Designing a minibinder against a bacterial integrase

The target was a bacterial integrase, or possibly one domain of it. The site was a stretch of helix and loop where exposed valines sit among serines and a tyrosine, offering both nonpolar contacts and hydrogen bonds. All structures and binding outcomes here were computed, not measured.

Target sequence: MIDHESQFLDFIVHRGVGSKDVVASSPVSYISYLNSVAKLIGRDITPALLRNESDVLKIARCISGKRKPKTIQNYCTAMRQYADMVAAKGL

Starting binder, 93 residues: QIVVNLTVKAPMKPGIDLNDPDALNDLVKLMKKNMKKSPEVRRILKERGFTFKKVLVYSVTRDGDTYRFTVAVVKPKTGERLMFLVIMTIIPQ

Modelled complex:
Amino acid sequence: MIDHESQFLDFIVHRGVGSKDVVASSPVSYISYLNSVAKLIGRDITPALLRNESDVLKIARCISGKRKPKTIQNYCTAMRQYADMVAAKGL
Amino acid sequence: QIVVNLTVKAPMKPGIDLNDPDALNDLVKLMKKNMKKSPEVRRILKERGFTFKKVLVYSVTRDGDTYRFTVAVVKPKTGERLMFLVIMTIIPQ
Repeated sequence: MIDHESQFLDFIVHRGVGSKDVVASSPVSYISYLNSVAKLIGRDITPALLRNESDVLKIARCISGKRKPKTIQNYCTAMRQYADMVAAKGL
Repeated sequence: QIVVNLTVKAPMKPGIDLNDPDALNDLVKLMKKNMKKSPEVRRILKERGFTFKKVLVYSVTRDGDTYRFTVAVVKPKTGERLMFLVIMTIIPQ
């Protein structure tokens, strides 16, 4: 599951993620990507898990080969947004 | 919050898994297409000074053939939001 999910949705909505983020309007899509990551690693998405870019890359390496590279890239995009929220809000 | 009902005729799909990001994105795209065509939505947006340019979907839930979307139509320049609950029923063709 995703810790601080409501806060993450608010963060994404107010971040003004460009015209592709209207397609990504996809606050709901970022949630879907993060839930997929949580399922793959068997752990909840938490501030302690995703503190910074280094944590994102560590998880990406752990799940590499379990999904297509494009899918991993999409997951990383969502994880970076979560980590940015963690940093911005001092979580 | 403005409630809008959409009835959409669509080909029979192999089950929609809302946990599959690709399936979710396709469903959101279908909702946006039909929301944009709705005379009711067009009228409301015109009256309120909004355009169908920046549209954010916050959540989707399913009850049978009915999908409930929490949707914001956003003024890109100001960030002002008009909130919709879109209730979309899919009728197989």

The binder's first helix lay against target Ser25, Val28, Ser29, Ser32 and Tyr33, while its second strand met target Val13 and Val28. Each variant was compared with the template, meaning the best design up to that point. Edited residues always belong to the binder.

1. Leu56→Phe + Arg81→Ile. Both original side chains rested on target Val13, and Arg81 also hydrogen-bonded to its backbone. Binding-wise, the variant was predicted to be impaired. It had no reliable pose. Isoleucine cannot make that side-chain bond, and phenylalanine may have fitted poorly, but the two effects could not be separated.

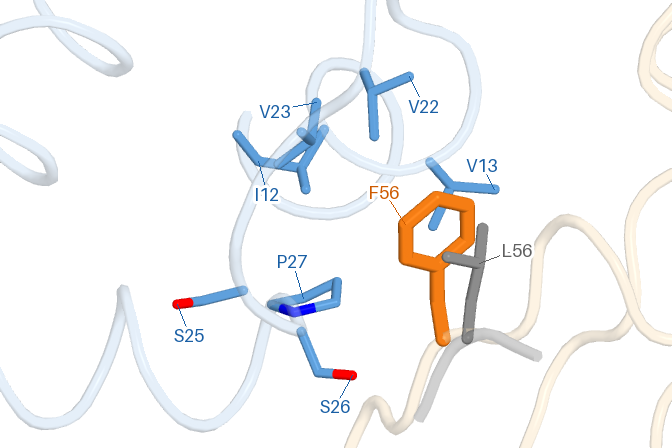
Leu56→Phe near target Ile12, Val13 and Pro27, with the old side chain gray, the new one orange and target residues blue. Dashes in these pictures mark polar contacts in a single prediction; some don't hold up in repeat predictions, and the text doesn't count them.

2. Asp20→Ser + Pro21→Phe. Asp20 grazed target Ser32, while Pro21, in the first helix, sat against target Ser32 and Tyr33. Applied to the template, the pair strongly disfavored predicted binding. No convincing complex emerged. The proline was the likelier cause, since a large ring replaced a compact residue suited to starting a helix.

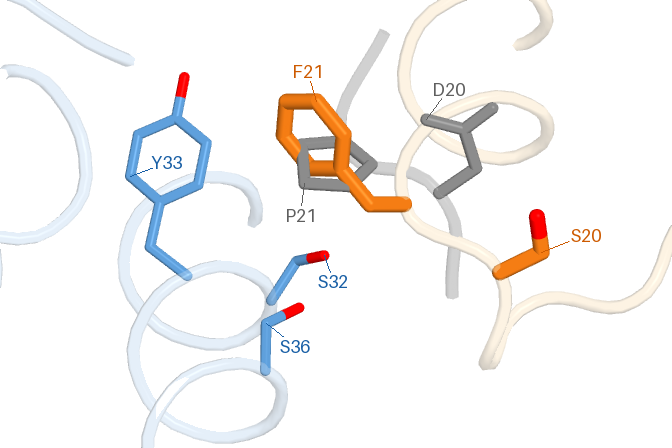
Pro21→Phe + Asp20→Ser beside target Ser32, Tyr33 and Ser36.

3. Leu24→Gln + Leu56→Asn + Tyr58→Ala. Leu24 covered target Val28 from the helix, and the other two covered target Val13 from the strand. Following these edits, the binder was expected to bind far more weakly. Its placement became uncertain, plausibly because both valines lost nonpolar partners at once.

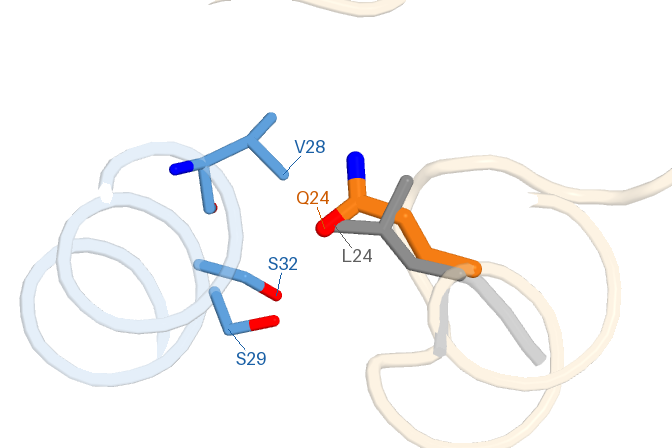
Leu24→Gln near target Val28, Ser29 and Ser32, with the variant laid onto the template's pose.

4. Asp20→Gln + Lys32→Phe + Lys54→Leu. Lys32 hydrogen-bonded to target Ser25, while Asp20 and Lys54 brushed target Ser32 and Gly16, respectively. Bearing these substitutions, the binder had about the same predicted strength, and the template stayed. The pose shifted, putting Phe32 on target Val23 and Leu54 on target Gly16, with Gln20 making no steady contact. Binder Pro21 reached target Ser36 and binder Asp22 bonded to target Tyr33 and Thr71, but binder Tyr58 left target Val13. Gains and losses may have cancelled.

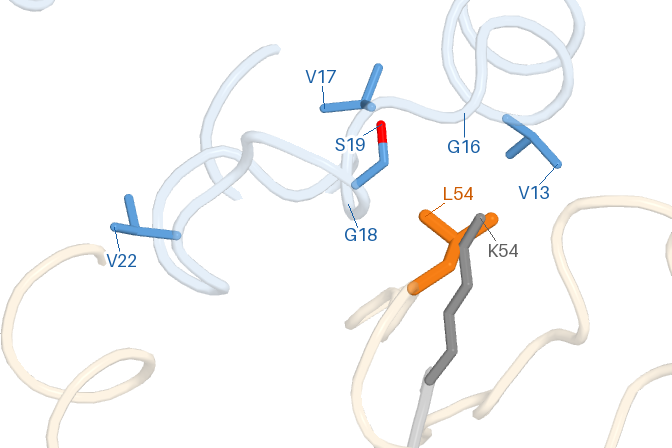
Lys54→Leu near target Val13, Gly16 and Val17.

5. Asp20→Asn + Tyr58→Asn. Asp20 lay at the fringe by target Ser32, and Tyr58 leaned on target Val13. Per the model, the pair probably left recognition intact, and it was not adopted. Asn20 remained marginal, Asn58 skimmed target Val13, Pro27 and Val28, and binder Val60 settled onto target Val28. The aromatic ring seemed dispensable, perhaps because Val60 compensated.

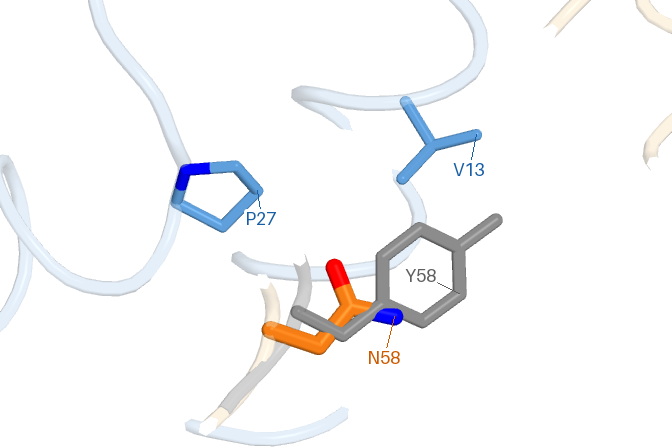
Tyr58→Asn beside target Val13 and Pro27.

6. Val55→Thr + Leu56→Val + Val57→Tyr. Along the second strand, Val55 just reached target Ser25 and Leu56 contacted target Val13. Val57 both packed against target Val28 and shared a backbone hydrogen bond with it. The change seemed to hurt predicted binding badly, leaving no dependable pose. Backbone pairing requires a close approach, which tyrosine may have blocked, though the other edits could have contributed.

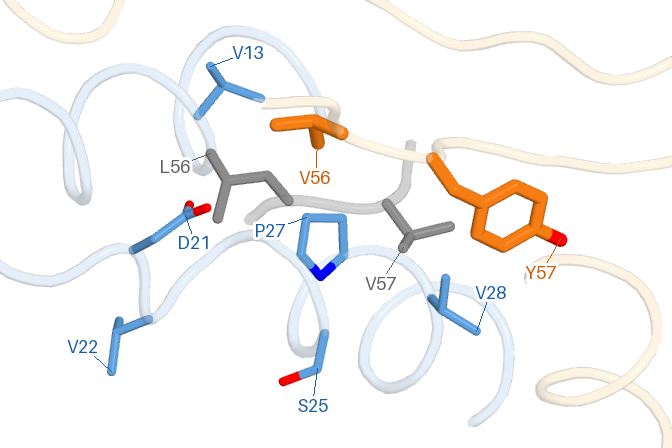
Val57→Tyr + Leu56→Val near target Val13, Pro27 and Val28.

7. Leu18→Ala + Leu24→Ile + Val55→Leu. Loop residue Leu18 had no steady target contact, Leu24 lay on target Val28, and Val55 grazed target Ser25. Binding-wise, the variant was severely impaired in the prediction. It could not be placed confidently. All three positions stayed nonpolar, so shape may have mattered: isoleucine branches nearer the backbone than leucine, and alanine could have loosened the binder's own packing.

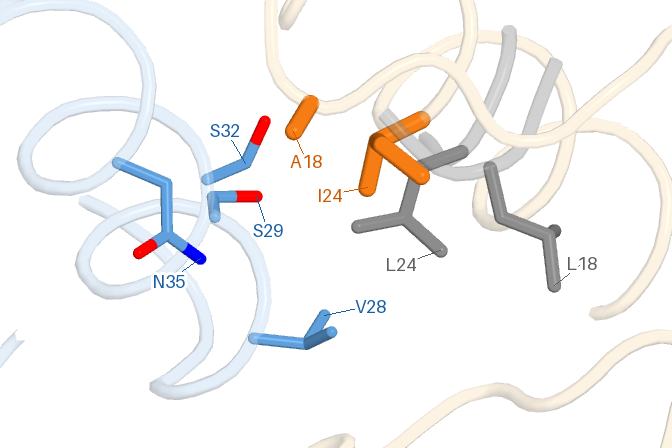
Leu24→Ile + Leu18→Ala near target Val28, Ser29, Ser32 and Asn35.

8. Arg62→Gln + Pro76→Met. Neither Arg62, on the second strand, nor Pro76, in a loop, touched the target consistently. Applied to the template, the pair favored predicted binding, and both edits were carried forward. The new residues made no steady contact either, but binder Asp22 gained hydrogen bonds to target Tyr33, Thr71 and Asn74. A carboxylate suits those hydroxyl and amide donors, although the contacts did not reveal how the edits brought them together.

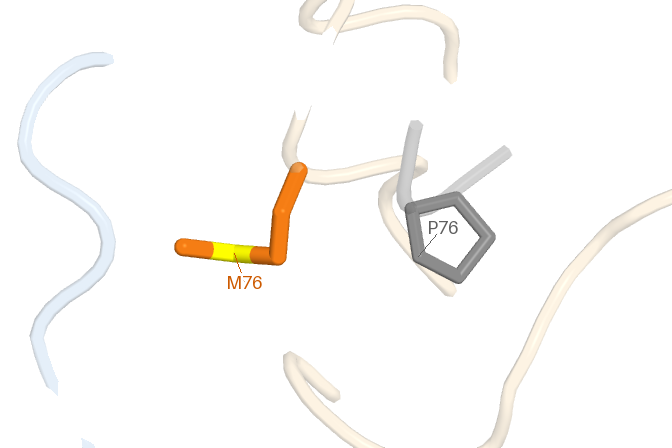
Pro76→Met, with no target residue close enough to be drawn.

9. Pro21→Tyr + Lys29→Tyr. Pro21 nestled against target Ser32 and Tyr33, its backbone hydrogen-bonding to the latter, while Lys29 made no lasting contact. Following these edits, modelled binding was much weaker. No trustworthy pose remained. As in variant 2, an aromatic ring at position 21 may have crowded the target helix.

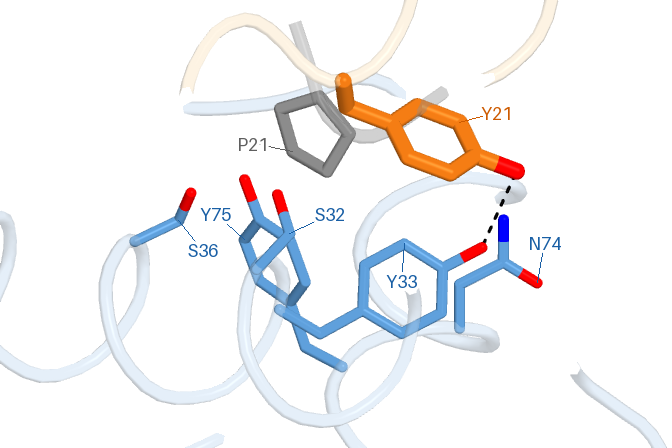
Pro21→Tyr near target Ser32, Tyr33, Ser36 and Asn74.

10. Pro21→Lys + Lys54→Glu. Pro21 held the same contacts, and Lys54 lightly touched target Ile12, Val13, Arg15 and Val17. Bearing these substitutions, the binder was predicted to bind far less strongly. Its position was unresolved. Losing proline again could have sufficed. Leucine had been tolerated at position 54, but a negative charge might suit the nearby target backbone carbonyls less well.

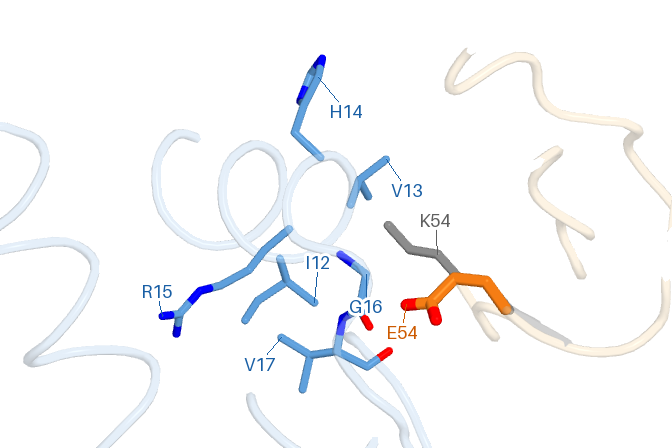
Lys54→Glu near target Ile12, Val13, Arg15 and Val17, with the variant laid onto the template's pose.

11. Asp22→Leu + Ser59→Leu. Asp22 hydrogen-bonded to target Tyr33, Thr71 and Asn74, and Ser59 skirted target Val28. Per the model, the pair probably impaired recognition severely. No firm pose was found. Leucine resembles aspartate in shape but cannot accept those bonds, a likely explanation, though added bulk at position 59 was not excluded.

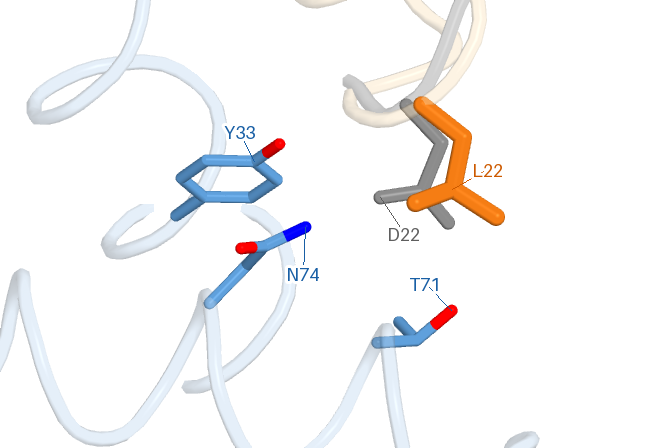
Asp22→Leu beside target Tyr33, Thr71 and Asn74, with the variant laid onto the template's pose.

12. Leu24→Ser + Lys36→Phe + Phe52→Leu. Only Leu24 had a steady target partner, Val28. The change seemed to do great harm to computed binding, and the complex was poorly defined. Serine is too small and polar to cover a valine well. Together with variants 3 and 7, this pointed toward Leu24, though it was never edited alone.

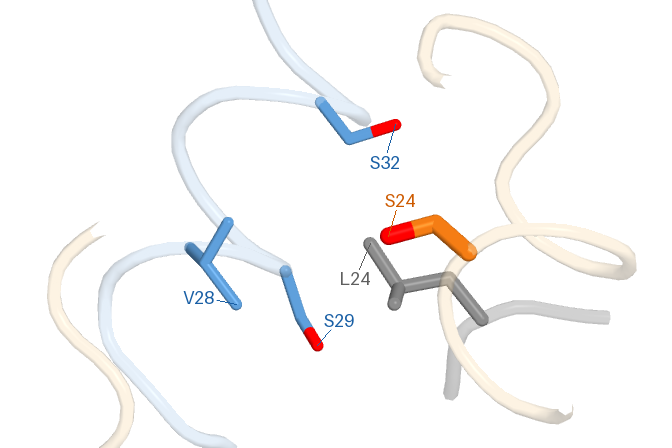
Leu24→Ser near target Val28, Ser29 and Ser32.

13. Val28→Ser + Val57→Leu. The binder's own Val28, in the first helix, brushed target Val28 and Ser29, while Val57 met target Val28 through both backbone and side chain. Binding-wise, the variant was predicted to be heavily impaired. It lacked a credible pose. Leucine is longer and favors strands less than valine, and serine may have weakened the adjoining nonpolar patch.

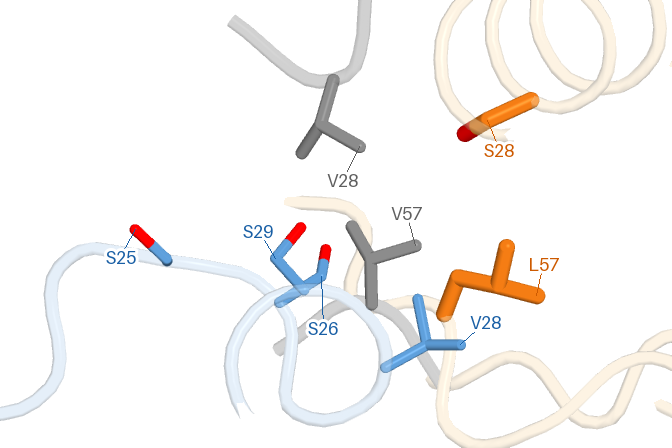
Val57→Leu + Val28→Ser near target Ser25, Ser26, Val28 and Ser29.

14. Val57→Trp + Val60→Ala. Val57 was paired with target Val28, which Val60 touched only lightly. Applied to the template, these edits sharply disfavored modelled binding. The binder had no settled position. Tyrosine, leucine and tryptophan at position 57 had now all accompanied large losses, suggesting little spare room there.

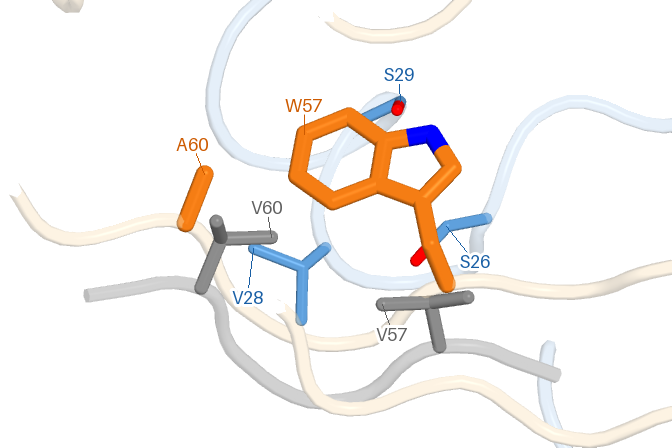
Val57→Trp + Val60→Ala near target Ser26, Val28 and Ser29.

15. Lys53→Tyr + Arg81→Lys. Lys53, on the second strand, had no steady contact, and Arg81, on the fourth, lay against target Val13. Following these edits, the binder was predicted to bind much more strongly and became the template. Tyr53 had no steady contact either, and Lys81 only grazed target Val13, so the contacts did not explain the gain. Unlike the isoleucine of variant 1, lysine preserved a long, positive side chain.

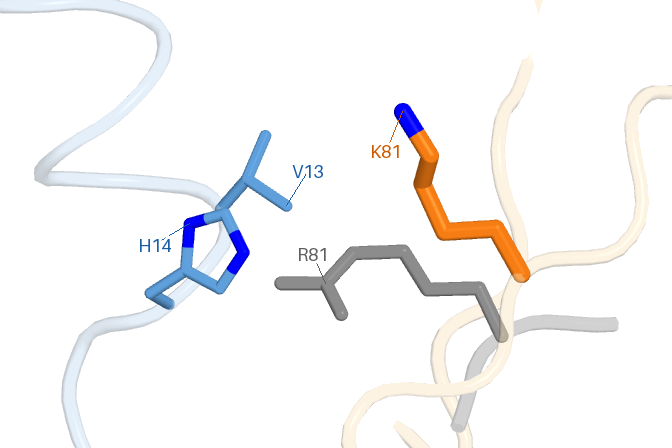
Arg81→Lys beside target Val13 and His14.

16. Phe52→Glu + Thr70→Asn + Pro92→Asn. Loop residue Phe52 skimmed target Ser19, while Thr70 and Pro92, on the third and fourth strands, had no regular target partner. Bearing these substitutions, the binder was expected to bind more strongly, and all three were kept. None made steady contact, but the backbone of binder Val55 gained a hydrogen bond to target Ser26. The second strand may have seated better as an indirect effect.

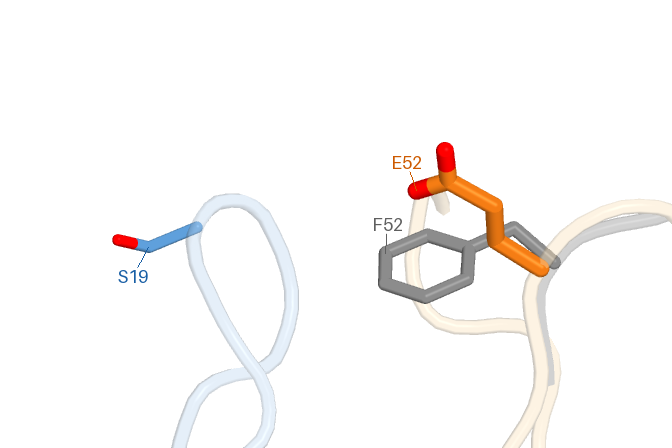
Phe52→Glu near target Ser19.

17. Leu56→Lys + Lys75→Arg. Leu56 packed among target Ile12, Val13 and Pro27, and Lys75 brushed target Val17. Per the model, recognition probably stayed about the same, so the template was retained. Lys56 bonded to the backbones of target Ile12 and Ala24, and Arg75 made no steady contact. Binder Pro21 and Met76 gained packing on target Ser36 and Val17, respectively. However, binder Asn25 lost its bond to target Ser25 and its packing on Ser29, and binder Lys54 lost its bond to target Ile12. It looked like an even trade.

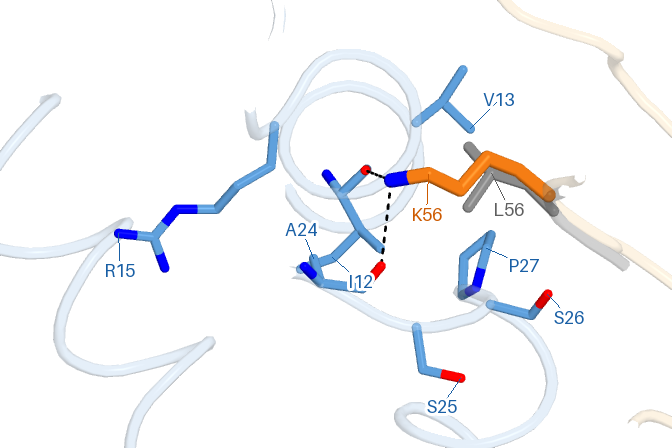
Leu56→Lys near target Ile12, Val13, Ala24 and Pro27.

The best design was variant 16, which included the edits of variants 8 and 15. It had a confidently modelled interface and far better predicted binding than the start.

Final sequence: QIVVNLTVKAPMKPGIDLNDPDALNDLVKLMKKNMKKSPEVRRILKERGFTEYKVLVYSVTQDGDTYRFNVAVVKMKTGEKLMFLVIMTIINQ

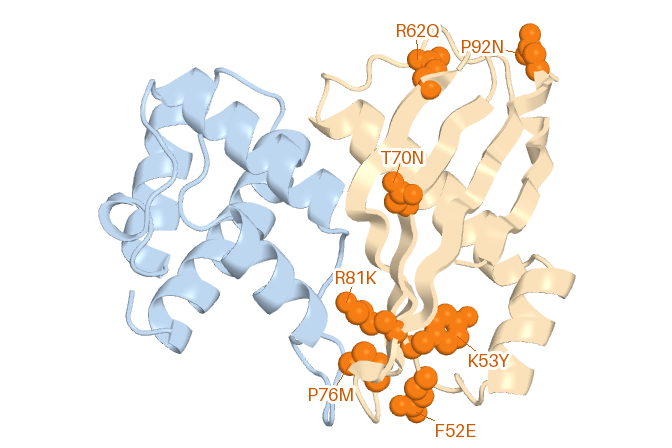
The final complex, with the target pale blue, the binder pale orange and side chains that differ from the start shown as orange spheres.

The predictions favored a binder that meets this target with a helix and a strand together. On the helix, they favored compact Pro21 against target Ser32 and Tyr33, Asp22 accepting bonds from target Tyr33, Thr71 and Asn74, and Leu24 covering target Val28. Polar Asn25 and Lys32 served the target's serines, although Lys32 appeared replaceable.

On the strand, they favored small, branched Val57, paired with target Val28 and bonded, like Val55, to target Ser26. Binder Lys54 engaged the backbone of target Ile12, Val13 and Arg15, and nearby loop residue Met76 contacted target Gly16, Gly18 and Asp21. Binder Leu56 and Tyr58 covered target Val13 and Pro27, yet tolerated lysine and asparagine, respectively.

The predictions argued against replacing Pro21 or Leu24, making position 22 nonpolar, or enlarging Val57. Since every variant combined edits, these remain inferences. The gains came from editing peripheral positions while leaving those central contacts in place.